# An antibody Fv at an arginine on a cyanobacterial nucleotidyltransferase

An arginine projects from a helix of this Cyanophyceae nucleotidyltransferase, and both chains of the starting antibody Fv close around it. All structures and binding outcomes here are computational predictions, not measured results.

Target sequence: MATNRDAEAILDIVDAAQQIQRAVRALTLEAFQSDREKQAAVLYFYIIIGEATKRVSTELRSQFPDIPWRDMAGLRDIAAHQYDRVDLETIWIITQTSIPDLLTRLEPLLEPPEESQ

Starting Fv: VH: EVKLQESGPGLVAPSQSLSITCTVSGFSLLDYAVNWVRQPPGKGLEWLGMITRMSLKSYNSALKSRLSISKDNSKSQVFLKMNSLQTDDTARYYCARDLSRGEYFGLDYWGQGTSVTVSS VL: DIELTQSPASLAVSLGQRATISCRASKSVLFNGYEQLFWYQQKPGQPPKLLIYLASNRASGVPDRFWGSGSGTDFTLNIHPVEEEDAATYYCQHGDETVYTFGAGTKLEIK

Backbone model:
């Protein structure tokens, strides 16, 4: 991990992504569309992911280009600015496909550096 | 080899809709954002919008109400739709790839462009 | 949104001389340690071609006679020595995470 600040941001992102998965576990799309509490929780954690991504250094971002850093930062805007209608199907698709992939891509960033054990 | 190629209708009547397809090869739409840019005859470049790796979209604010961008990752295609065309929408329309996977906000590969004329 | 002002709108330069093209941004283009400013060359009938990225880095295959400089809000593209194939229109561009903006362009002619 490059810095303590980067490590904290990555942990916040991973925790929020895991909370999203927990919130939708065992739901169908129809159940999610009917459950305003689950919707609010998922959108809140997307805001956290977006804000935490903005704290990640450009140095770390350049080391891991496979991670979609710009998209992750943009998740805050989608979640925060859906005042009149949230596209719940799009949120659901991102949650089902992109969040598991993101967690896999973030896994190497959670391990300590080899030479500094 | 990175390549982008636009395909569009050529001639469109006023008030109708425009649909252009950008077919890409040599890279994945899961790894790079794609942008749309147009150029009226004899004039400069105007950015229209983009679609990111996770399919987030942003648009030129002056045109946002008329634009829709989408993609099909499995077909390596990006789509531009513009509604309510007028004669001043006559331009060459380009798709172009982001230089990086999200940290540099420039365009390294461009298609040849497709000419669209809006005329009665 | 950032506005980009290019000057001059056109210029004519003799072979072997220096061409200098200016791009001024209404706000700083610095983002996460990088000057998010780009230069493109467009010859008639062709798409734009990336010349300079992040203010001062030459894109692949671009000759050493092209170079960019500047920071914050004031940027230049320099061409020296100017050659016949450099006759083109040059655009600066800025981008951020959601919006890209082009300058109006500068037409370079060879006298």
């Amino acid at each position: 991990m490059a810095t303590n600040r980067d490590a904290e941001a990555i942990l916040d992102i991973v925790d929020a992504a895991q909370q999203i998965q927990r919130a939708v576990r065992a739901l169908t799309l129809e159940a999610f569309q009917s459950d305003r509490e689950k919707q609010a929780a998922v959108l809140y954690f997307y805001i956290i992911i977006g804000e935490a991504t903005k704290r990640v250094s450009t140095e770390l971002r350049s080391q891991f280009p496979d991670i979609p850093w710009r998209d992750m930062a943009g998740l805050r805007d989608i979640a925060a600015h859906q005042y009149d209608r949230v596209d719940l199907e799009t949120i659901w698709i991102i949650t089902q496909t992109s969040i598991p992939d993101l967690l896999t891509r973030l896994e190497p960033l959670l391990e300590p550096p080899e030479e500094s054990q | 080899e990175v390549k982008l190629q636009e395909s569009g209708p050529g001639l469109v009547a006023p008030s109708q809709s425009l649909s252009i397809t950008c077919t890409v090869s040599g890279f994945s739409l899961l790894d790079y954002a794609v942008n749309w840019v147009r150029q009226p005859p004899g004039k400069g470049l105007e950015w229209l919008g983009m679609i990111t790796r996770m399919s987030l979209k942003s648009y030129n604010s002056a045109l946002k109400s008329r634009l829709s961008i989408s993609k099909d990752n499995s077909k390596s295609q990006v789509f531009l739709k513009m509604n309510s065309l007028q004669t001043d929408d006559t331009a060459r329309y380009y798709c172009a790839r982001d230089l990086s996977r999200g940290e540099y906000f420039g365009l390294d590969y461009w298609g040849q462009g497709t000419s669209v004329t809006v005329s009665s | 949104d950032i506005e980009l002002t290019q000057s001059p709108a056109s210029l004519a330069v003799s072979l072997g001389q220096r061409a200098t093209i200016s791009c001024r941004a209404s706000k700083s283009v610095l983002f996460n340690g990088y000057e998010q400013l780009f230069w493109y060359q467009q010859k008639p009938g062709q798409p734009p071609k990336l010349l300079i990225y992040l203010a001062s880095n030459r894109a692949s295959g671009v000759p050493d006679r092209f170079w960019g400089s500047g920071s914050g809000t004031d940027f230049t593209l320099n061409i020296h020595p100017v050659e016949e194939e450099d006759a083109a229109t040059y655009y600066c561009q800025h981008g951020d995470e959601t919006v890209y903006t082009f300058g109006a362009g500068t037409k370079l002619e060879i006298k």

Numbering is sequential along each chain. Binder residues are marked HC (heavy chain) or LC (light chain), and unmarked residues belong to the target. Each design is built on and compared with the incumbent, the best so far.

The arginine is Arg70. Initially it forms a salt bridge with HC Asp98 and a hydrogen bond with LC Tyr100, while HC Met50, HC Phe105 and LC Glu97 lie against it. CDR-H2 covers neighboring Asp71.

## HC E103Q

HC E103Q ranks better and becomes the incumbent. The CDR-H3 glutamate has no stable partner, whereas glutamine hydrogen-bonds to the Arg61 backbone. Its amide can donate to a carbonyl, which a carboxylate cannot, and this may explain the gain.

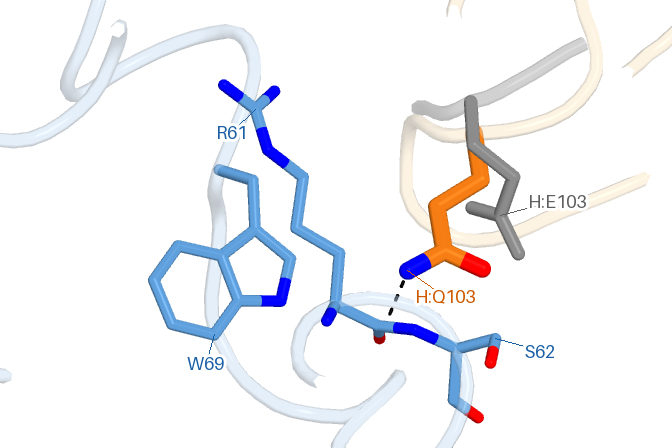
HC E103Q near Arg61, Ser62 and Trp69, with the old side chain gray, the new one orange and target residues blue. Dashes in these pictures mark polar contacts in a single prediction; a bond that most other predictions lack is treated as absent in the text.

## HC R53V with LC N32Y/T98F

These three substitutions are favored by the calculation and carried forward. In CDR-H2, HC Val53 gives up the arginine's hydrogen bond to the Asp66 backbone but removes a positive charge near Arg105. LC Tyr32 in CDR-L1 trades contact with Thr58 for packing and hydrogen bonding with Arg61. In CDR-L3, LC Phe98 covers Arg70 and Gly74, where threonine had no steady contact, and the LC Glu97 backbone now bonds to Arg70. Credit cannot be divided among them.

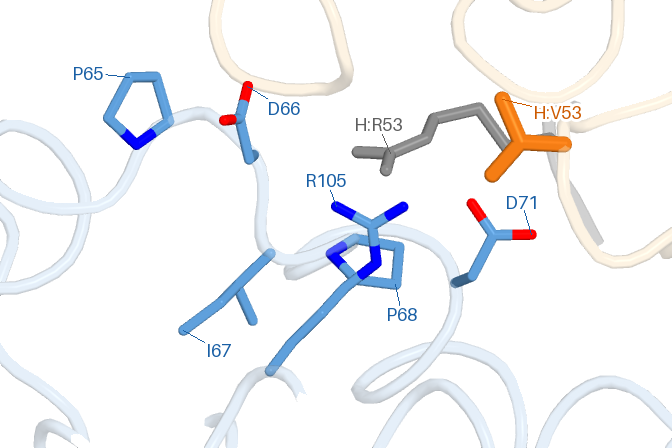
HC R53V beside Asp66, Pro68, Asp71 and Arg105.

## HC T52K

HC T52K is a large predicted loss. The CDR-H2 threonine hydrogen-bonds to Asp71, and with lysine the model cannot place the Fv confidently. Despite its complementary charge, lysine is probably too long here.

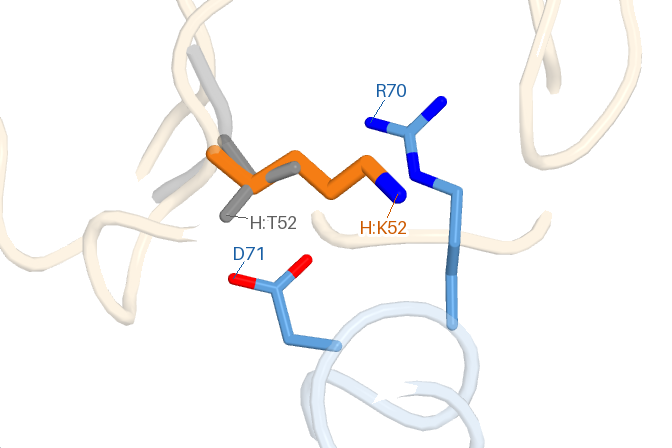
HC T52K next to Arg70 and Asp71.

## HC M54V

HC M54V ranks far worse. Methionine in CDR-H2 lies across Pro68, Asp71, Leu75 and Ser98. With valine the pose shifts, the side chain meets Leu75, Ile78 and Ile94, and HC Thr52 loses its bond to Asp71. A short, branched residue apparently cannot replace methionine's flexible reach.

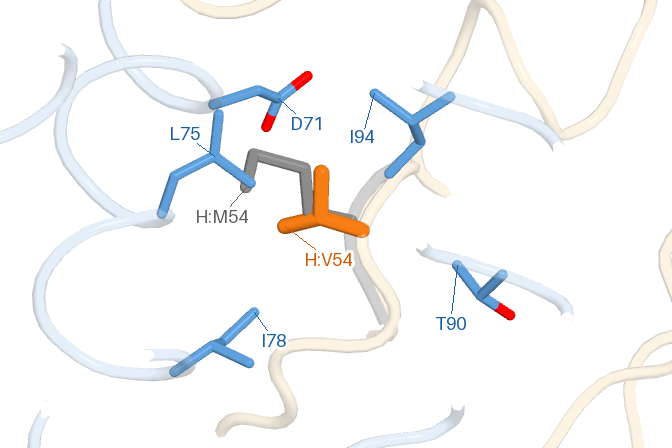
HC M54V near Leu75, Ile78 and Ile94, with the old binder laid onto the new pose.

## HC V53A/G102I/F105Y

HC V53A/G102I/F105Y is strongly disfavored by the calculation, and no reliable pose emerges. In the incumbent, HC Val53 grazes Pro68 and Asp71, while in CDR-H3, HC Gly102 brushes Arg70 and HC Phe105 rests on it. Crowding from isoleucine is a plausible but untested cause.

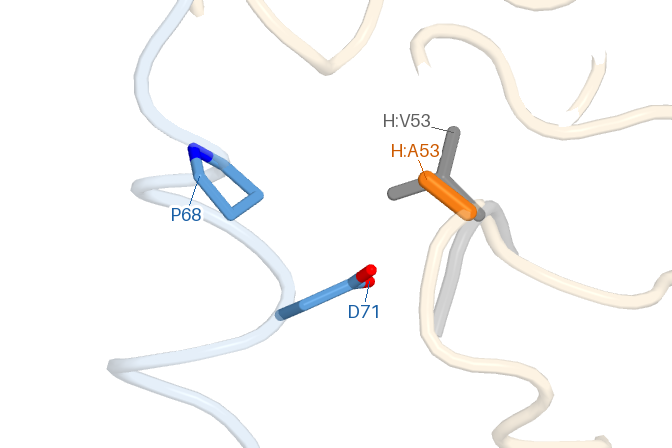
HC V53A beside Pro68 and Asp71.

## HC S55V/Y59W with LC Y32S

This combination is predicted to be advantageous and becomes the incumbent. HC Val55 in CDR-H2 makes a hydrophobic contact with Ile93, where serine only skimmed Asp71 and Thr90. HC position 59 has no steady contact either way, and LC Ser32 releases Arg61. Elsewhere, Arg105 gains a salt bridge with HC Asp31 and a bond to the HC Leu30 backbone, and the HC Val53 backbone bonds to Asp71. Together, these contacts seem to outweigh the lost tyrosine.

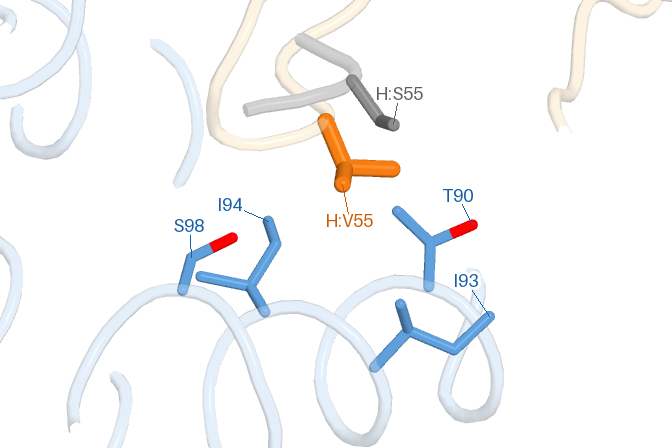
HC S55V near Thr90, Ile93 and Ile94.

## LC E97T

LC E97T is predicted to be severely damaging. The CDR-L3 glutamate lies along Arg70 and bonds to it through its backbone. Threonine keeps only a glancing contact, and LC Phe98 also leaves Arg70, now meeting Asp77. The long acidic side chain may help seat the whole loop.

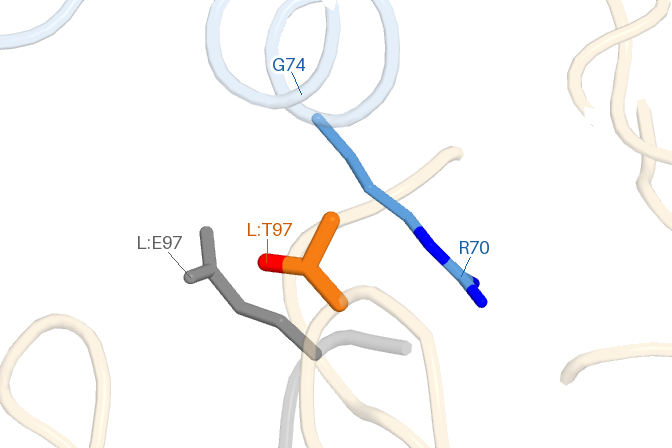
LC E97T beside Arg70 and Gly74.

## HC R101L/F105S with LC F98Y

This design ranks much worse. HC Leu101 in CDR-H3 replaces a salt bridge to Asp66 with packing along the Asp66–Pro68 loop. HC Ser105 scarcely reaches Arg70, LC Tyr98 lies on Asp77 instead of Arg70 and Gly74, and LC Glu97 loses its backbone bond. New contacts, including one with Leu102, apparently do not compensate.

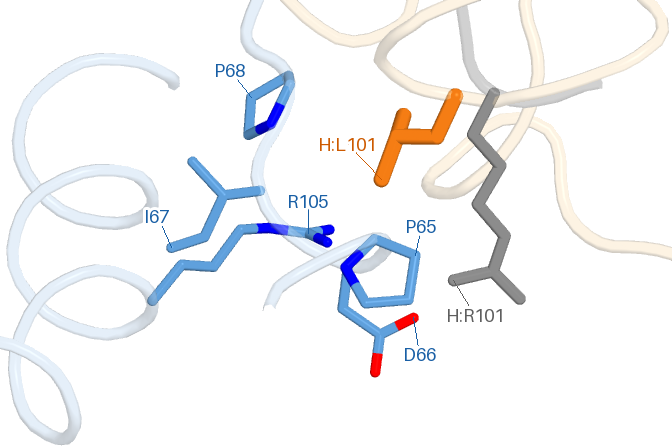
HC R101L against Asp66, Ile67 and Pro68, with Arg105 nearby.

## HC V53R/V55S with LC F98T

Restoring these three starting residues brings a large predicted loss. HC Arg53 recovers its bond to the Asp66 backbone, but HC Ser55 leaves Ile93 and LC Thr98 uncovers Arg70 and Gly74. The backbone bonds from HC Leu30 and LC Glu97 also disappear. This supports the hydrophobic replacements as a group.

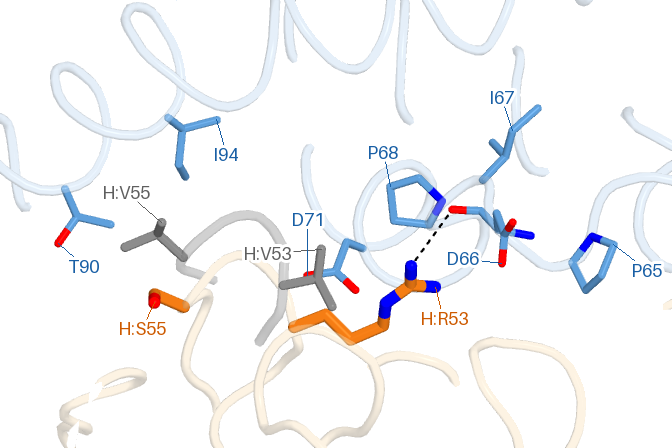
HC V53R/V55S with Asp66, Pro68, Asp71, Thr90 and Ile94.

## HC A33L

HC A33L is heavily disfavored by the calculation. The CDR-H1 alanine only brushes Arg70. Leucine presses against it, but LC Phe98 loses its own contact there, suggesting that added bulk disturbs the enclosure around the arginine.

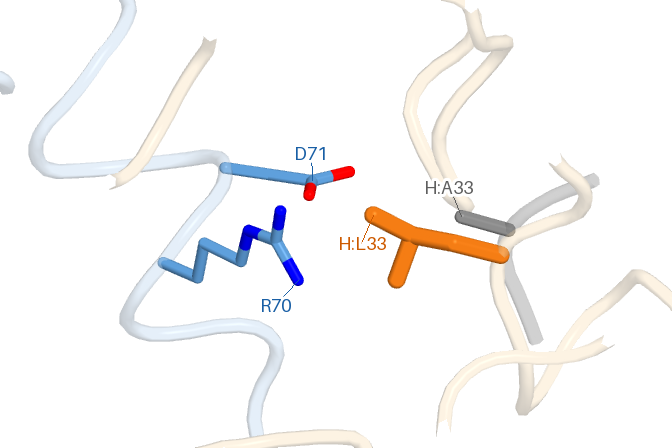
HC A33L next to Arg70 and Asp71.

## HC F105E

HC F105E is predicted to be tolerated, ranking about level, and the incumbent stays. Phenylalanine's packing on Arg70 disappears, and glutamate finds no steady partner. The ring therefore looks dispensable, which cautions against blaming this position for the earlier combined losses.

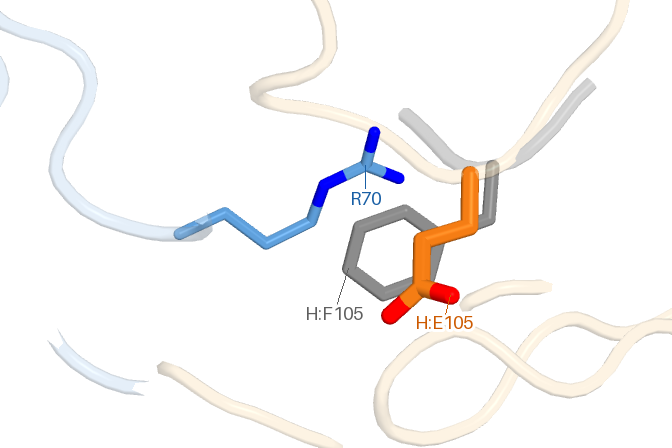
HC F105E near Arg70.

## HC L30T

HC L30T is a predicted gain and is kept. Both residues bond to Arg105 through the CDR-H1 backbone, so the contacts do not explain the improvement.

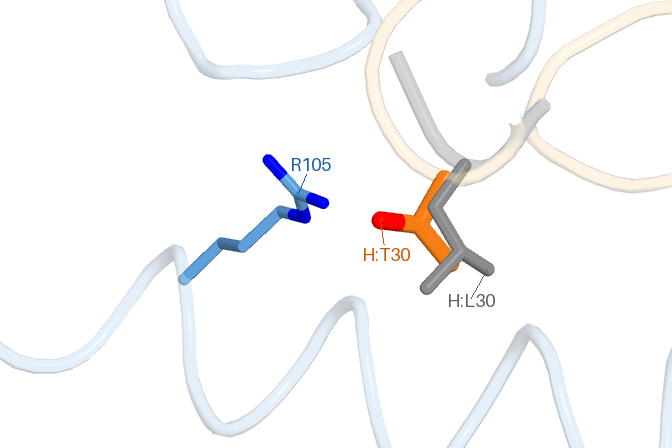
HC L30T beside Arg105.

## HC V53R/F105Q with LC F98D

This set ranks far below the incumbent. HC Arg53 again reaches Asp66 but sits near Arg105, which loses its bond to HC Thr30. HC Gln105 hardly meets Arg70, and LC Asp98 exchanges aromatic packing for a position near Asp77. The LC Glu97 backbone bond also goes. Repulsion between like charges may contribute on both chains.

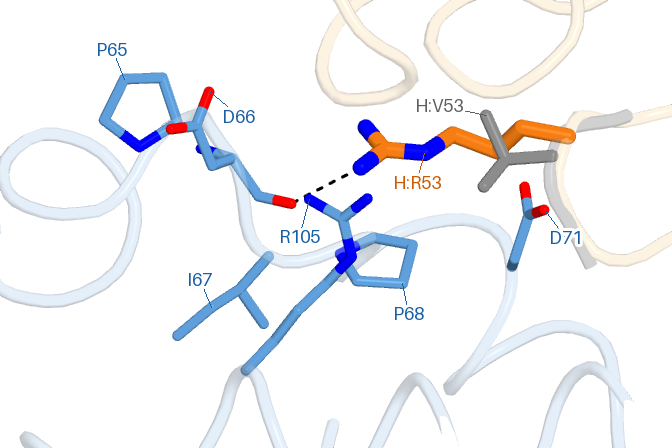
HC V53R among Asp66, Pro68, Asp71 and Arg105.

## HC M50E/K57H/R101L

HC M50E/K57H/R101L is predicted to be highly damaging. In CDR-H2, HC Glu50 turns a marginal contact with Arg70 into a salt bridge, while HC His57 loses lysine's hydrogen bond to Thr90. HC Leu101 extends arginine's contact with Asp66 to Ile67 and Pro68. LC Glu97 lets go of Arg70, so the new salt bridge may come at the expense of existing contacts.

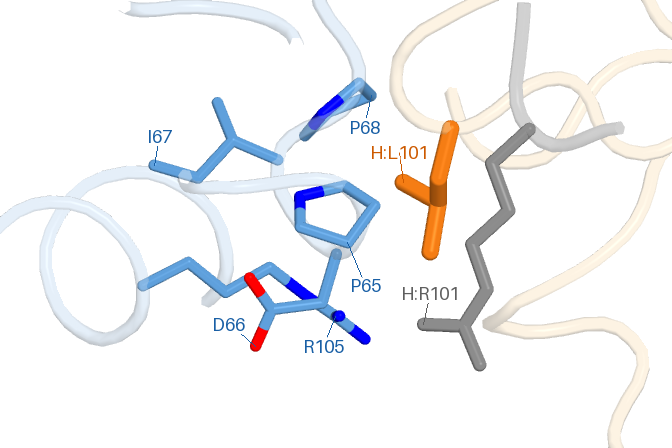
HC R101L along Asp66, Ile67 and Pro68.

## HC D31S/M50F/S58N

The calculation strongly disfavors HC D31S/M50F/S58N. HC Ser31 forfeits the CDR-H1 salt bridge to Arg105, HC Phe50 remains marginal at Arg70, and HC position 58 has no stable partner before or after. Hydrogen bonds from HC Lys57 and LC Glu97 also vanish. The missing salt bridge may matter, but its effect is not isolated.

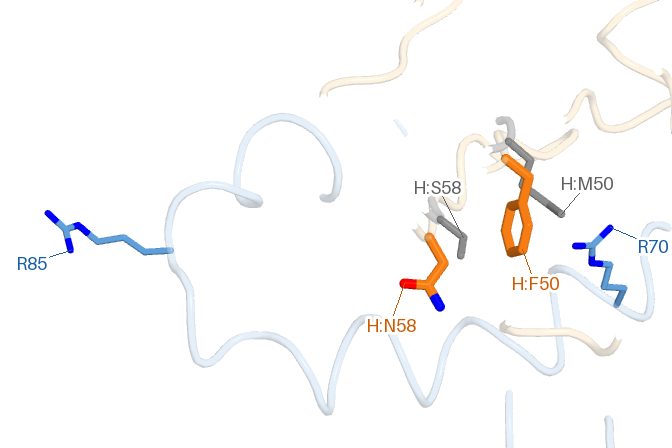
HC M50F/S58N with Arg70 and Arg85.

## HC A33M/M54H/L56K

HC A33M/M54H/L56K is a large predicted loss, with no dependable pose. It adds bulk beside Arg70, replaces the methionine spanning Pro68, Asp71 and Ser98, and puts a charge where HC Leu56 covers Asp71, Gly74 and Ile78. Any of these could be responsible.

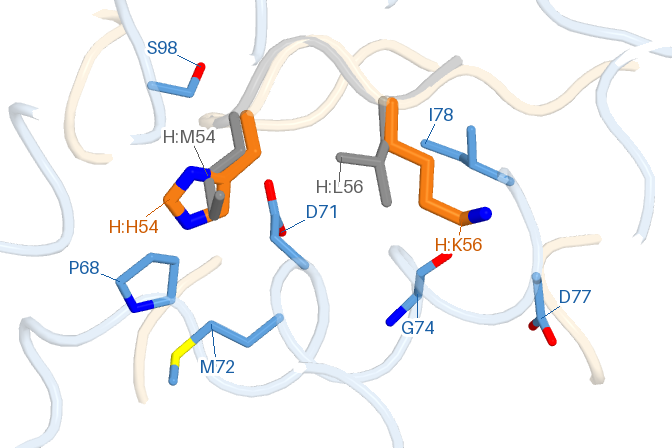
HC M54H/L56K near Pro68, Asp71, Gly74 and Ile78, with the variant laid onto the earlier design's pose.

## HC T52S/S58G with LC F98V

This design also ranks much worse. HC Ser52 keeps the hydrogen bond to Asp71 but loses threonine's packing, and HC Gly58, like serine, has no steady contact. LC Val98 only grazes Asp77, abandoning Arg70 and Gly74. Reduced packing is a plausible cause, though glycine could also loosen CDR-H2.

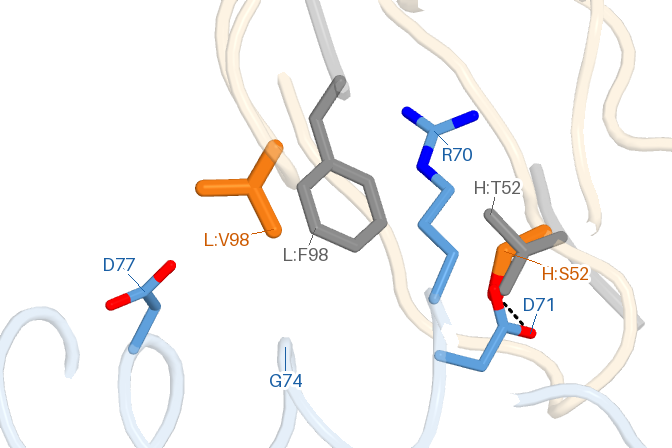
LC F98V and HC T52S around Arg70, Asp71, Gly74 and Asp77.

## The resulting Fv

The best design is the incumbent established by HC L30T. It carries HC L30T/R53V/S55V/Y59W/E103Q and LC N32S/T98F, ranks far better than the start, and has a confidently predicted interface.

Final Fv: VH: EVKLQESGPGLVAPSQSLSITCTVSGFSLTDYAVNWVRQPPGKGLEWLGMITVMVLKSWNSALKSRLSISKDNSKSQVFLKMNSLQTDDTARYYCARDLSRGQYFGLDYWGQGTSVTVSS VL: DIELTQSPASLAVSLGQRATISCRASKSVLFSGYEQLFWYQQKPGQPPKLLIYLASNRASGVPDRFWGSGSGTDFTLNIHPVEEEDAATYYCQHGDEFVYTFGAGTKLEIK

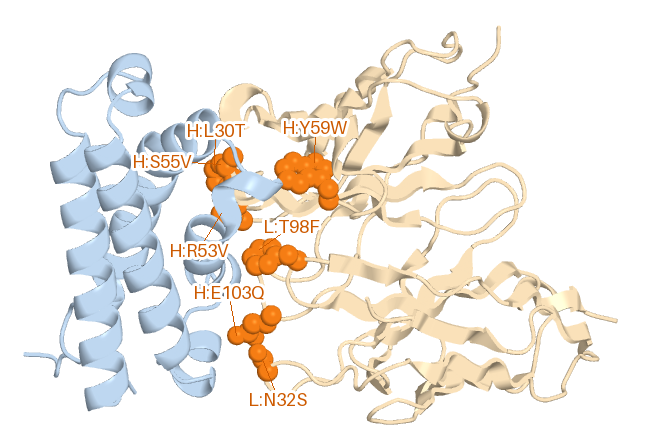
The final complex, with the target pale blue, the binder pale orange and side chains that differ from the start as orange spheres.

## What the target wants

The predictions favor enclosing Arg70 with acidic HC Asp98, hydrogen-bonding LC Tyr100, the long side chain of LC Glu97 and aromatic LC Phe98. Every replacement of LC Phe98 ranks far worse, though always alongside other substitutions. HC position 33 is best left small, while HC position 105 tolerates losing its ring.

Around Asp71, they favor a compact hydroxyl residue, HC Thr52, followed by a hydrophobic stretch: HC Val53, flexible HC Met54, HC Val55 against Ile93 and HC Leu56 against Ile78. At the edges, the best design pairs HC Lys57 with Thr90, and HC Asp31 and the HC Thr30 backbone with Arg105. Glutamine is preferred to glutamate at HC position 103.

The calculations argue against lengthening HC Thr52, shortening HC Met54 or LC Glu97, and crowding Arg70. More tentatively, they disfavor adding positive charge near Arg105 or negative charge near Asp77.